The target is PapB, the major pilus subunit operon regulatory protein of Enterobacterales.

Target sequence: MTIQSLSNIFSCAHRLIPGNTNQEHLRLLIDISTIRSDKIINALNDYFVLGESRANVCEKYNVNQGYLSLKIRELQGLSAQVYNLFPYYA

Starting binder sequence: DEEEEEEENPENWTDKTLFNFILVVIEEAIMGDYEEAREDFKELRKILRKKGYKSVRDFLEYLRDRDPDNKDLYNKVMKIIERLEELLN

Modelled complex:
């Protein structure tokens, strides 16, 4: 089993892919989150939608990198929750 | 938001936030984001040292002592962190 093989096992439909996340999709997830800071939202947009590196967006918007990592994890968790709820609305 | 700006500062991170940050490092490593995991692990150790803990293990032992109903979770996380120290340091 390779590292790439493990990554594929944990890559699923609910994962937000940096650089390949739809802008409206991210906006809706942020709306149901507690995240309201403009600099954090801008960093998340550049990271998830534009695909800029975590280090670059943190420097650009003066955001603590560890805190951004916490918010990235929070949004991945919300995406999984919405995905798991979807069959009950479809 | 002034409350969110205070939460961003690691000096203000609660024990719960620190535990979640440990989970961030673990998940980054599992997903293959090793450079990000390495950077966040360094930051985690720095934050914990400033708060008076000798190591991530020391912090997890502190949590386990204060929250024994979840001891199996803390023990599992400690084992995972030990494996990650080999890979990330």
């Amino acid at each position: 089993m390779t590292i790439q093989s493990l990554s594929n096992i944990f890559s699923c439909a609910h994962r937000l892919i940096p650089g390949n996340t739809n802008q409206e999709h991210l906006r809706l997830l942020i709306d149901i989150s507690t995240i309201r800071s403009d600099k954090i939202i801008n960093a998340l947009n550049d990271y998830f939608v534009l695909g800029e590196s975590r280090a670059n967006v943190c420097e650009k918007y003066n955001v603590n990198q560890g805190y951004l990592s916490l918010k990235i994890r929070e949004l991945q968790g919300l995406s999984a929750q919405v995905y798991n709820l979807f069959p009950y609305y479809a | 938001d002034e409350e969110e700006e205070e939460e961003e500062n690691p000096e203000n991170w609660t024990d719960k936030t620190l535990f979640n940050f440990i989970l961030v490092v673990i998940e980054e490593a599992i997903m293959g984001d090793y450079e990000e995991a390495r950077e966040d692990f360094k930051e985690l150790r720095k934050i914990l040292r400033k708060k008076g803990y000798k190591s991530v293990r020391d912090f997890l032992e502190y949590l386990r002592d204060r929250d024994p109903d979840n001891k199996d979770l803390y023990n599992k996380v400690m084992k995972i962190i030990e494996r990650l120290e080999e890979l990330l340091n």

All structures and outcomes here are computed predictions, and none has been tested in the laboratory.

## Round 1

What does I30L, in the binder's second helix, do? It ranks about level with the starting design, which remains the template, the best design so far. Leucine rests against the target's F10 just as isoleucine does, so either greasy shape seems to serve.

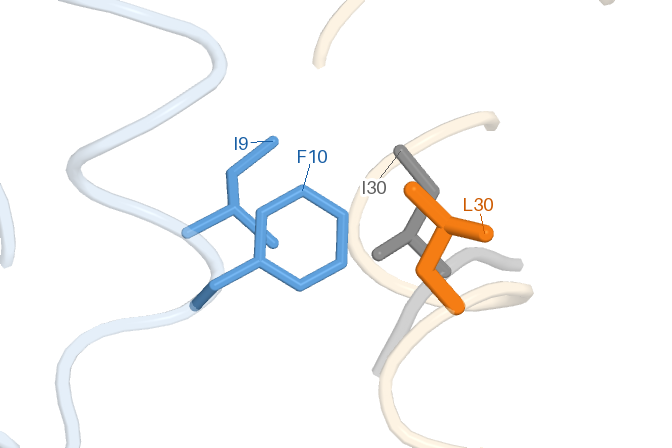
I30L beside target I9 and F10, with the old side chain gray, the new one orange and target residues blue. The close-ups each come from a single predicted structure, whose polar contacts are dashed; the text counts only contacts that most of the models share.

## Round 2

How does E4K/E8I/I30N/E43Y fare? Predicted binding is far weaker. In the first helix, K4 gives up E4's packing on target I35 and backbone hydrogen bonds to target R36 and S37. I8 still touches the target's Y67 but loses the salt bridge to K39 and the hydrogen bond to N64. Polar N30 leaves target F10. Y43 gains a hydrogen bond to target N64, but the mutations' separate effects cannot be told apart.

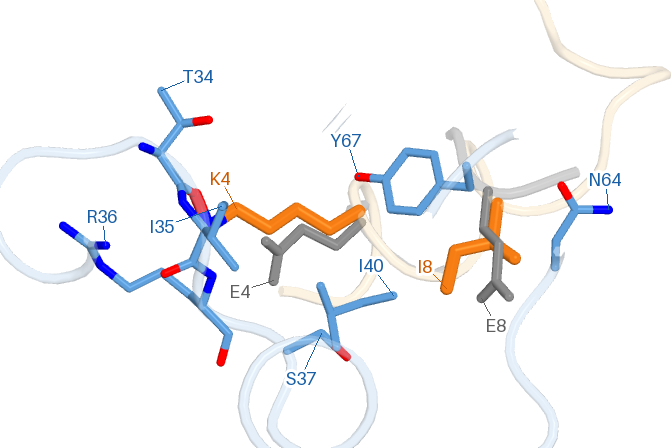
E8I and E4K with target I35, R36, S37, N64 and Y67.

## Round 3

What happens with E4R/E7P/E8Y/E36L? The design ranks far lower, and no reliable binding pose emerges. In the template, the three first-helix glutamates meet target I35 to S37, K39, N64 and Y67, while E36 lies against target R54. Removing four negative charges may suit this basic surface poorly, and proline may disturb the helix.

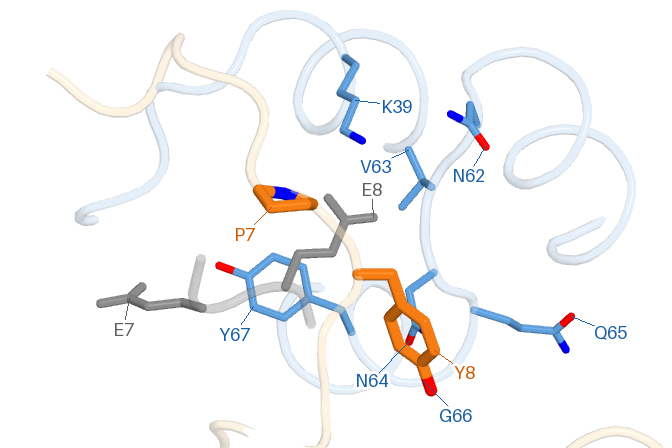
E8Y and E7P laid onto the template's pose, near target K39, N64 and Y67.

## Round 4

And V24D, in the second helix? It ranks lower. Valine sits against the target's S69, L70 and R73. Aspartate hydrogen-bonds to S69 and stays beside R73, but loses L70. A charged group is probably costly next to that leucine, even with a polar partner nearby.

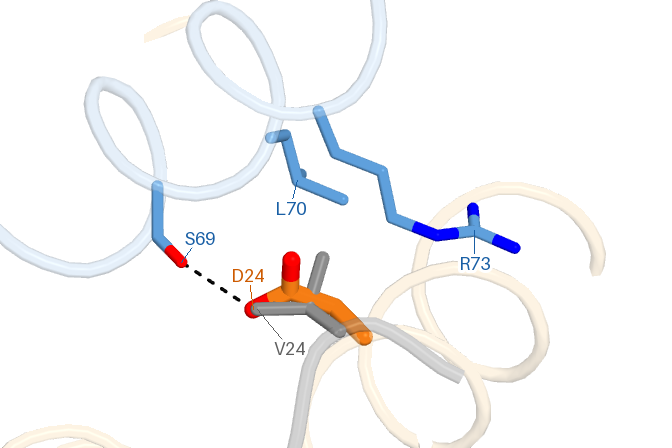
V24D with target S69, L70 and R73.

## Round 5

What comes of E39L, in the third helix? Predicted binding is essentially unchanged. The glutamate's hydrogen bond to target Q65 disappears and leucine only grazes that residue, suggesting that the bond contributes little.

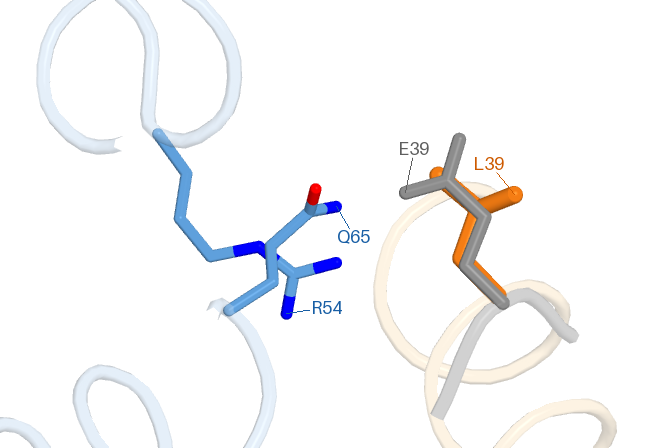
E39L near target R54 and Q65.

## Round 6

How does the loop mutation W13M turn out? It ranks far below the template. Tryptophan covers the target's G66, Y67 and L70, whereas methionine reaches only Y67. The binder shifts, and its E4 loses target I35 and R36. The broad ring likely seats the binder in a way a slim, flexible chain cannot.

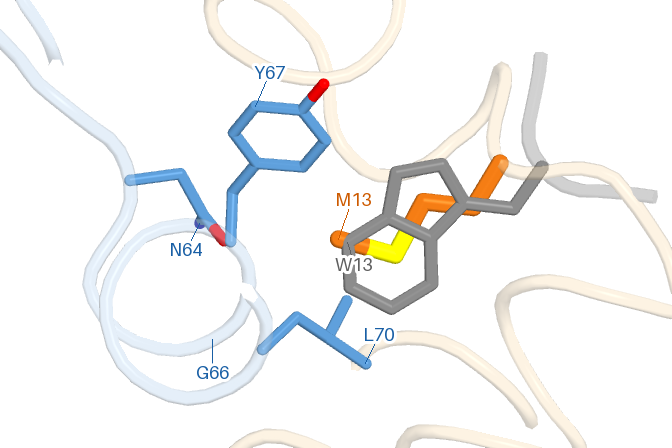
W13M with target G66, Y67 and L70.

## Round 7

What does E8Y do on its own? Predicted binding is much weaker, and the binder has no dependable pose. E8 pairs with target K39, hydrogen-bonds to the backbone of target N64 and lies against target Y67. A bulky, neutral ring presumably cannot replace that carboxylate. This mutation is enough to reproduce the outcome of round 3, though the others there may also do harm.

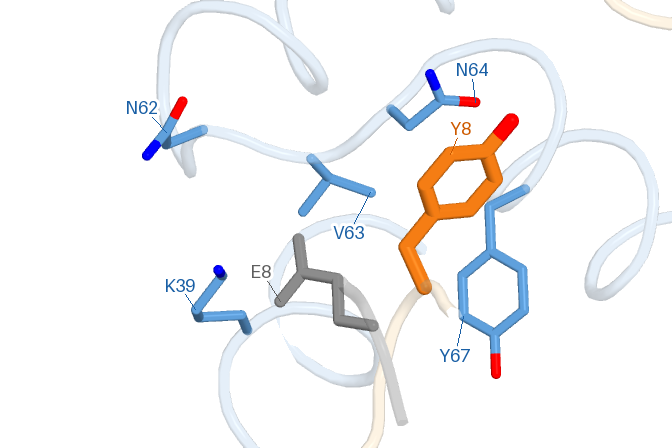
E8Y near target K39, N64 and Y67.

## Round 8

Where does L23K, in the second helix, leave the design? Its rank hardly moves. Leucine leans on the target's R73, while lysine finds no lasting partner, so this contact appears dispensable.

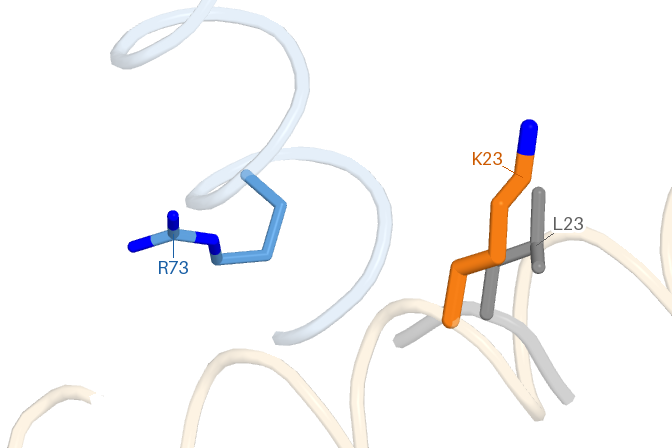
L23K beside target R73.

## Round 9

What about E8F/E27Y/M31Q/E39N? The combination ranks lower. F8 and Y27 touch target K39 and R73, respectively, but cannot form the glutamates' salt bridges. Q31 trades packing on target F10 and R15 for a hydrogen bond to R15, and N39 loses target Q65. The pose shifts, with binder E3 taking E4's place at target I35 and R36. The lost charge pairs are plausible causes, though none is isolated here.

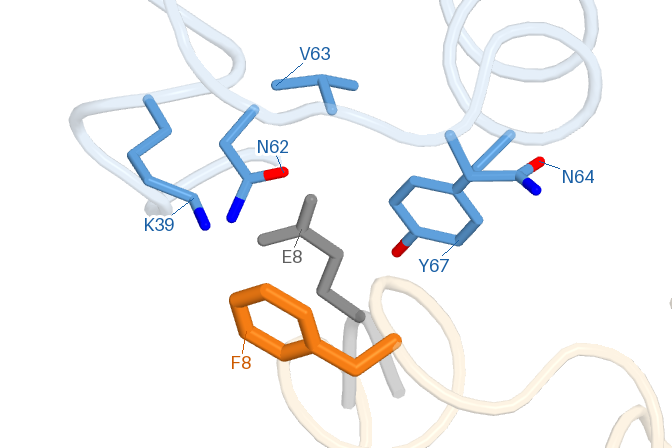
E8F near target K39, N64 and Y67.

## Round 10

What follows from E27P, within the second helix? Predicted binding becomes far weaker. Proline touches the target's F10 and R73, but the salt bridge to R73 is gone. Proline also lacks the backbone hydrogen that a helix uses for bonding, so strain may add to the loss.

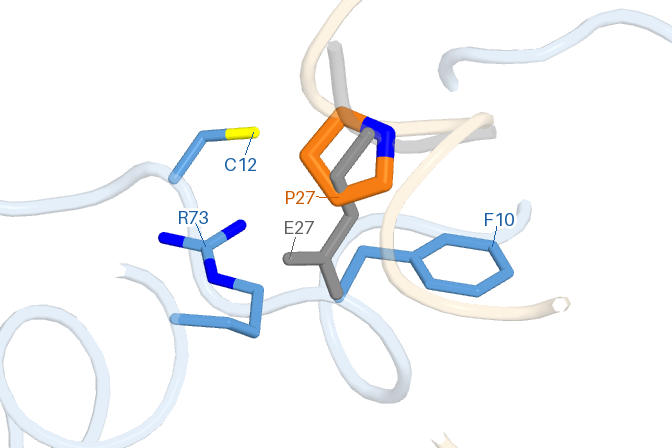
E27P with target F10, C12 and R73, the old binder laid onto the new pose.

## Round 11

How does N20T, earlier in that helix, compare? The ranking stays about the same. Asparagine only brushes target L70 and R73, and threonine packs against both. Binder I30 meanwhile loses target F10, and the closer fit brings no net gain.

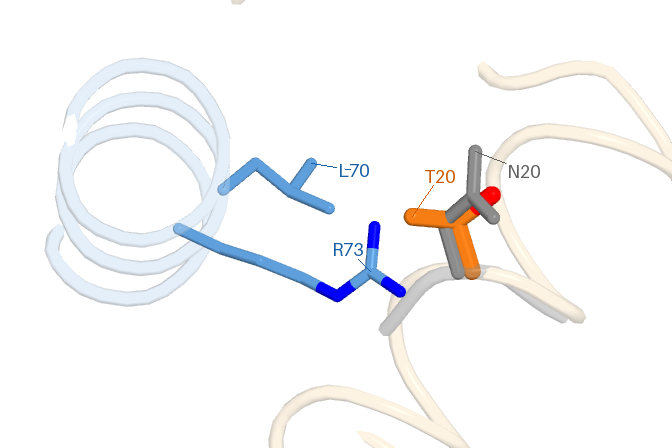
N20T with target L70 and R73.

## Round 12

What is the effect of F21W, next door? It ranks much lower. Phenylalanine lies on the target's G66 and L70, but tryptophan keeps only G66, and binder E4 loses several contacts along target I35 to S37. The larger ring probably fits poorly and disturbs the binder's seating.

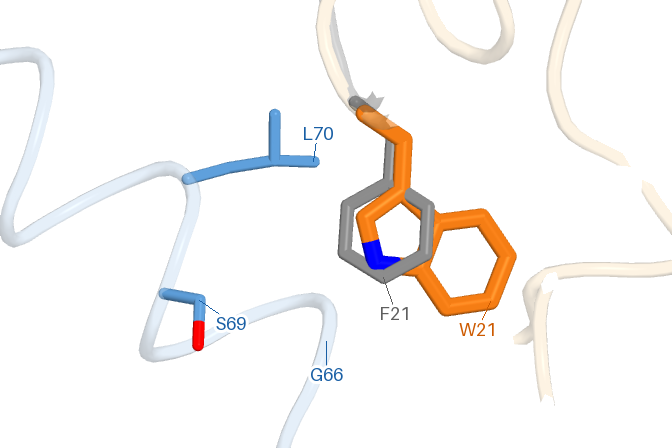
F21W with target G66, S69 and L70.

## Round 13

And E27L? Predicted binding is weaker. Leucine still packs against target R73 but forms no salt bridge. Since leucine suits helices well, this points to the charge itself mattering, with proline's heavier penalty in round 10 perhaps coming from the backbone.

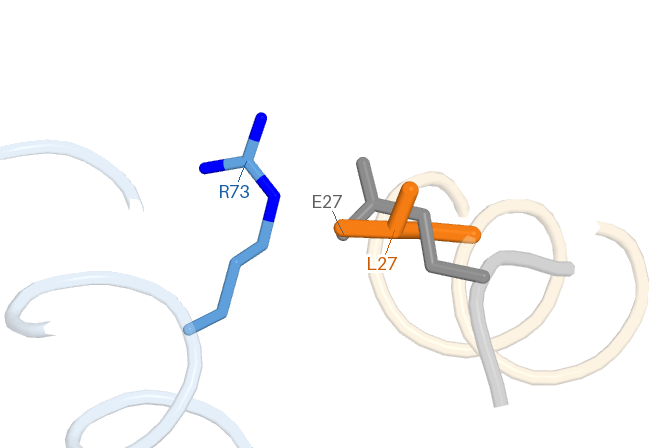
E27L beside target R73.

## Round 14

What does N20W bring? The design ranks far lower. Tryptophan packs on target L70 and R73, which asparagine scarcely reaches, while binder E4 loses target I35 and binder L23 loses R73. Threonine touches the same pair without penalty, so bulk is the likely problem.

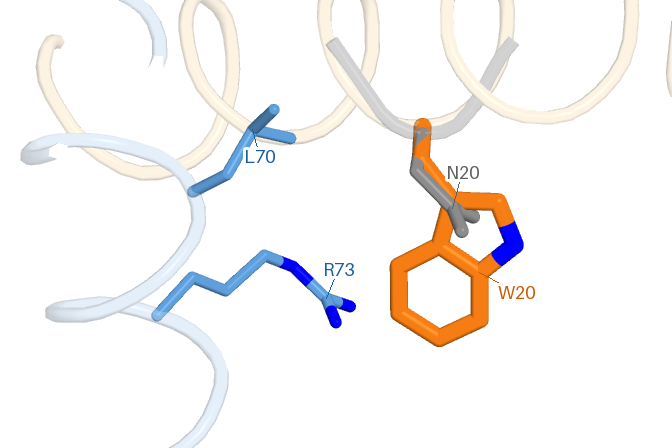
N20W with target L70 and R73.

## Round 15

How does M31F, late in the second helix, perform? It ranks higher and becomes the template. Methionine touches the target's F10 and R15, while phenylalanine keeps only R15, and binder D40 loses its hydrogen bond to target S69. These contacts do not explain the gain, although an aromatic face can pair favorably with arginine.

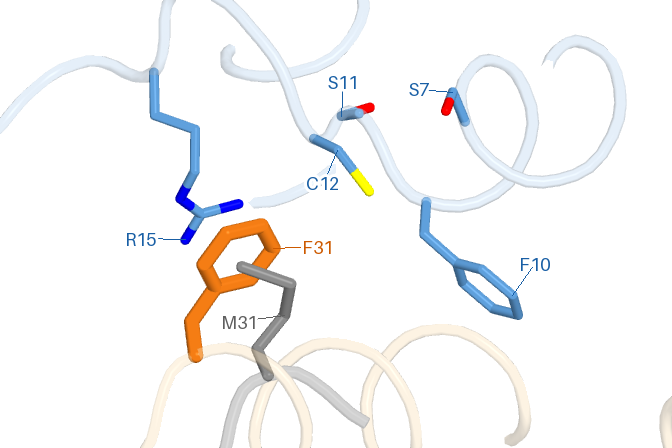
M31F with target F10, C12 and R15.

## Round 16

What happens when N20E/V24A/D33E/E36V is added? Predicted binding is stronger, and all four are carried forward. E20 forms a salt bridge with target R73, which asparagine hardly touches. A24 keeps target S69 and R73 but loses L70, as aspartate does, though without bringing in a charge. In a loop, the longer E33 reaches target Y47 for a new hydrogen bond, and V36 keeps the packing on target R54.

Binder D40 gains hydrogen bonds to target Q65 and S69, while binder E39 and D40 lose salt bridges to R54. The new polar contacts may outweigh the losses, but credit belongs to the set.

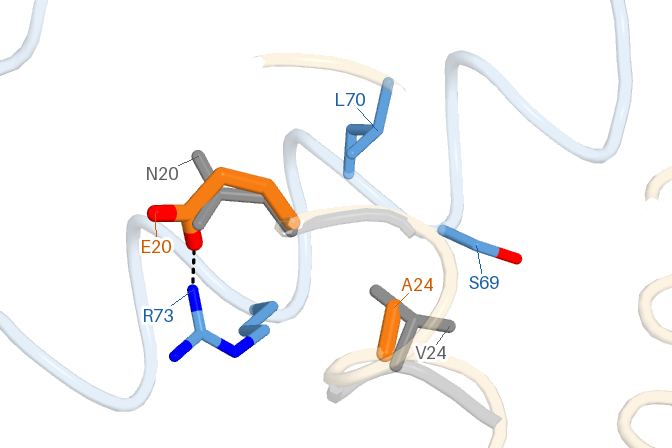
V24A and N20E with target S69, L70 and R73.

## Round 17

What does V36A, in the third helix, change? Predicted binding is much the same, so the template keeps V36. Alanine still touches the target's R54, and a few contacts elsewhere come and go. Valine's extra bulk seems unnecessary.

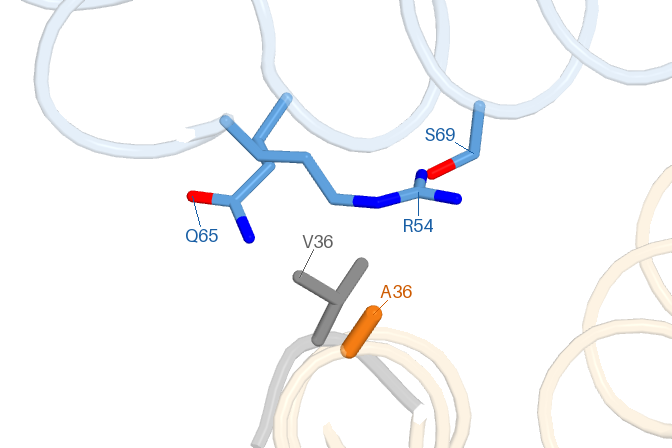
V36A near target R54, Q65 and S69.

## What the target wants

The best design overall comes from round 16. It carries N20E/V24A/M31F/D33E/E36V, ranks higher than the start and has a confidently predicted interface.

Final binder sequence: DEEEEEEENPENWTDKTLFEFILAVIEEAIFGEYEVAREDFKELRKILRKKGYKSVRDFLEYLRDRDPDNKDLYNKVMKIIERLEELLN

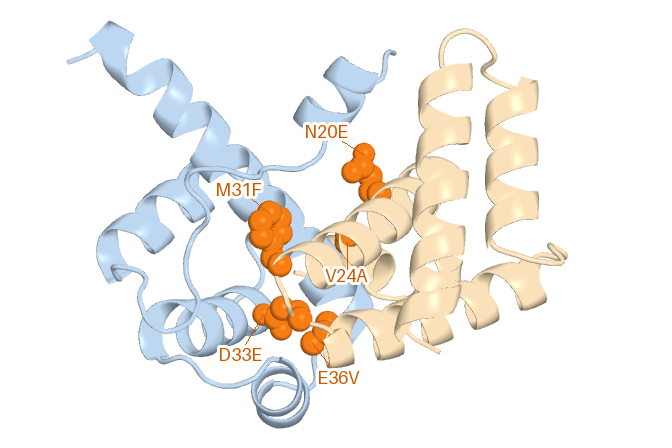
The whole final complex, with the target pale blue, the binder pale orange and side chains that differ from the start as orange spheres.

The predictions favor acidic side chains facing the target's basic ones, most clearly binder E8 at K39 and binder E27 at R73 and, in the final design, R15. Binder E4 holds the target backbone at R36 and S37, though it is never mutated alone. They also favor well-fitted aromatic rings: binder W13 and F21 over the target's G66 and L70, and binder F31 against its C12 and R15.

Binder E20, A24 and E33 are supported only as part of a group, while positions 23, 30, 36 and 39 tolerate the single substitutions tried. The predictions disfavor removing the charge at binder positions 8 or 27, proline at 27, aspartate at 24, methionine at 13, and tryptophan at 20 or 21.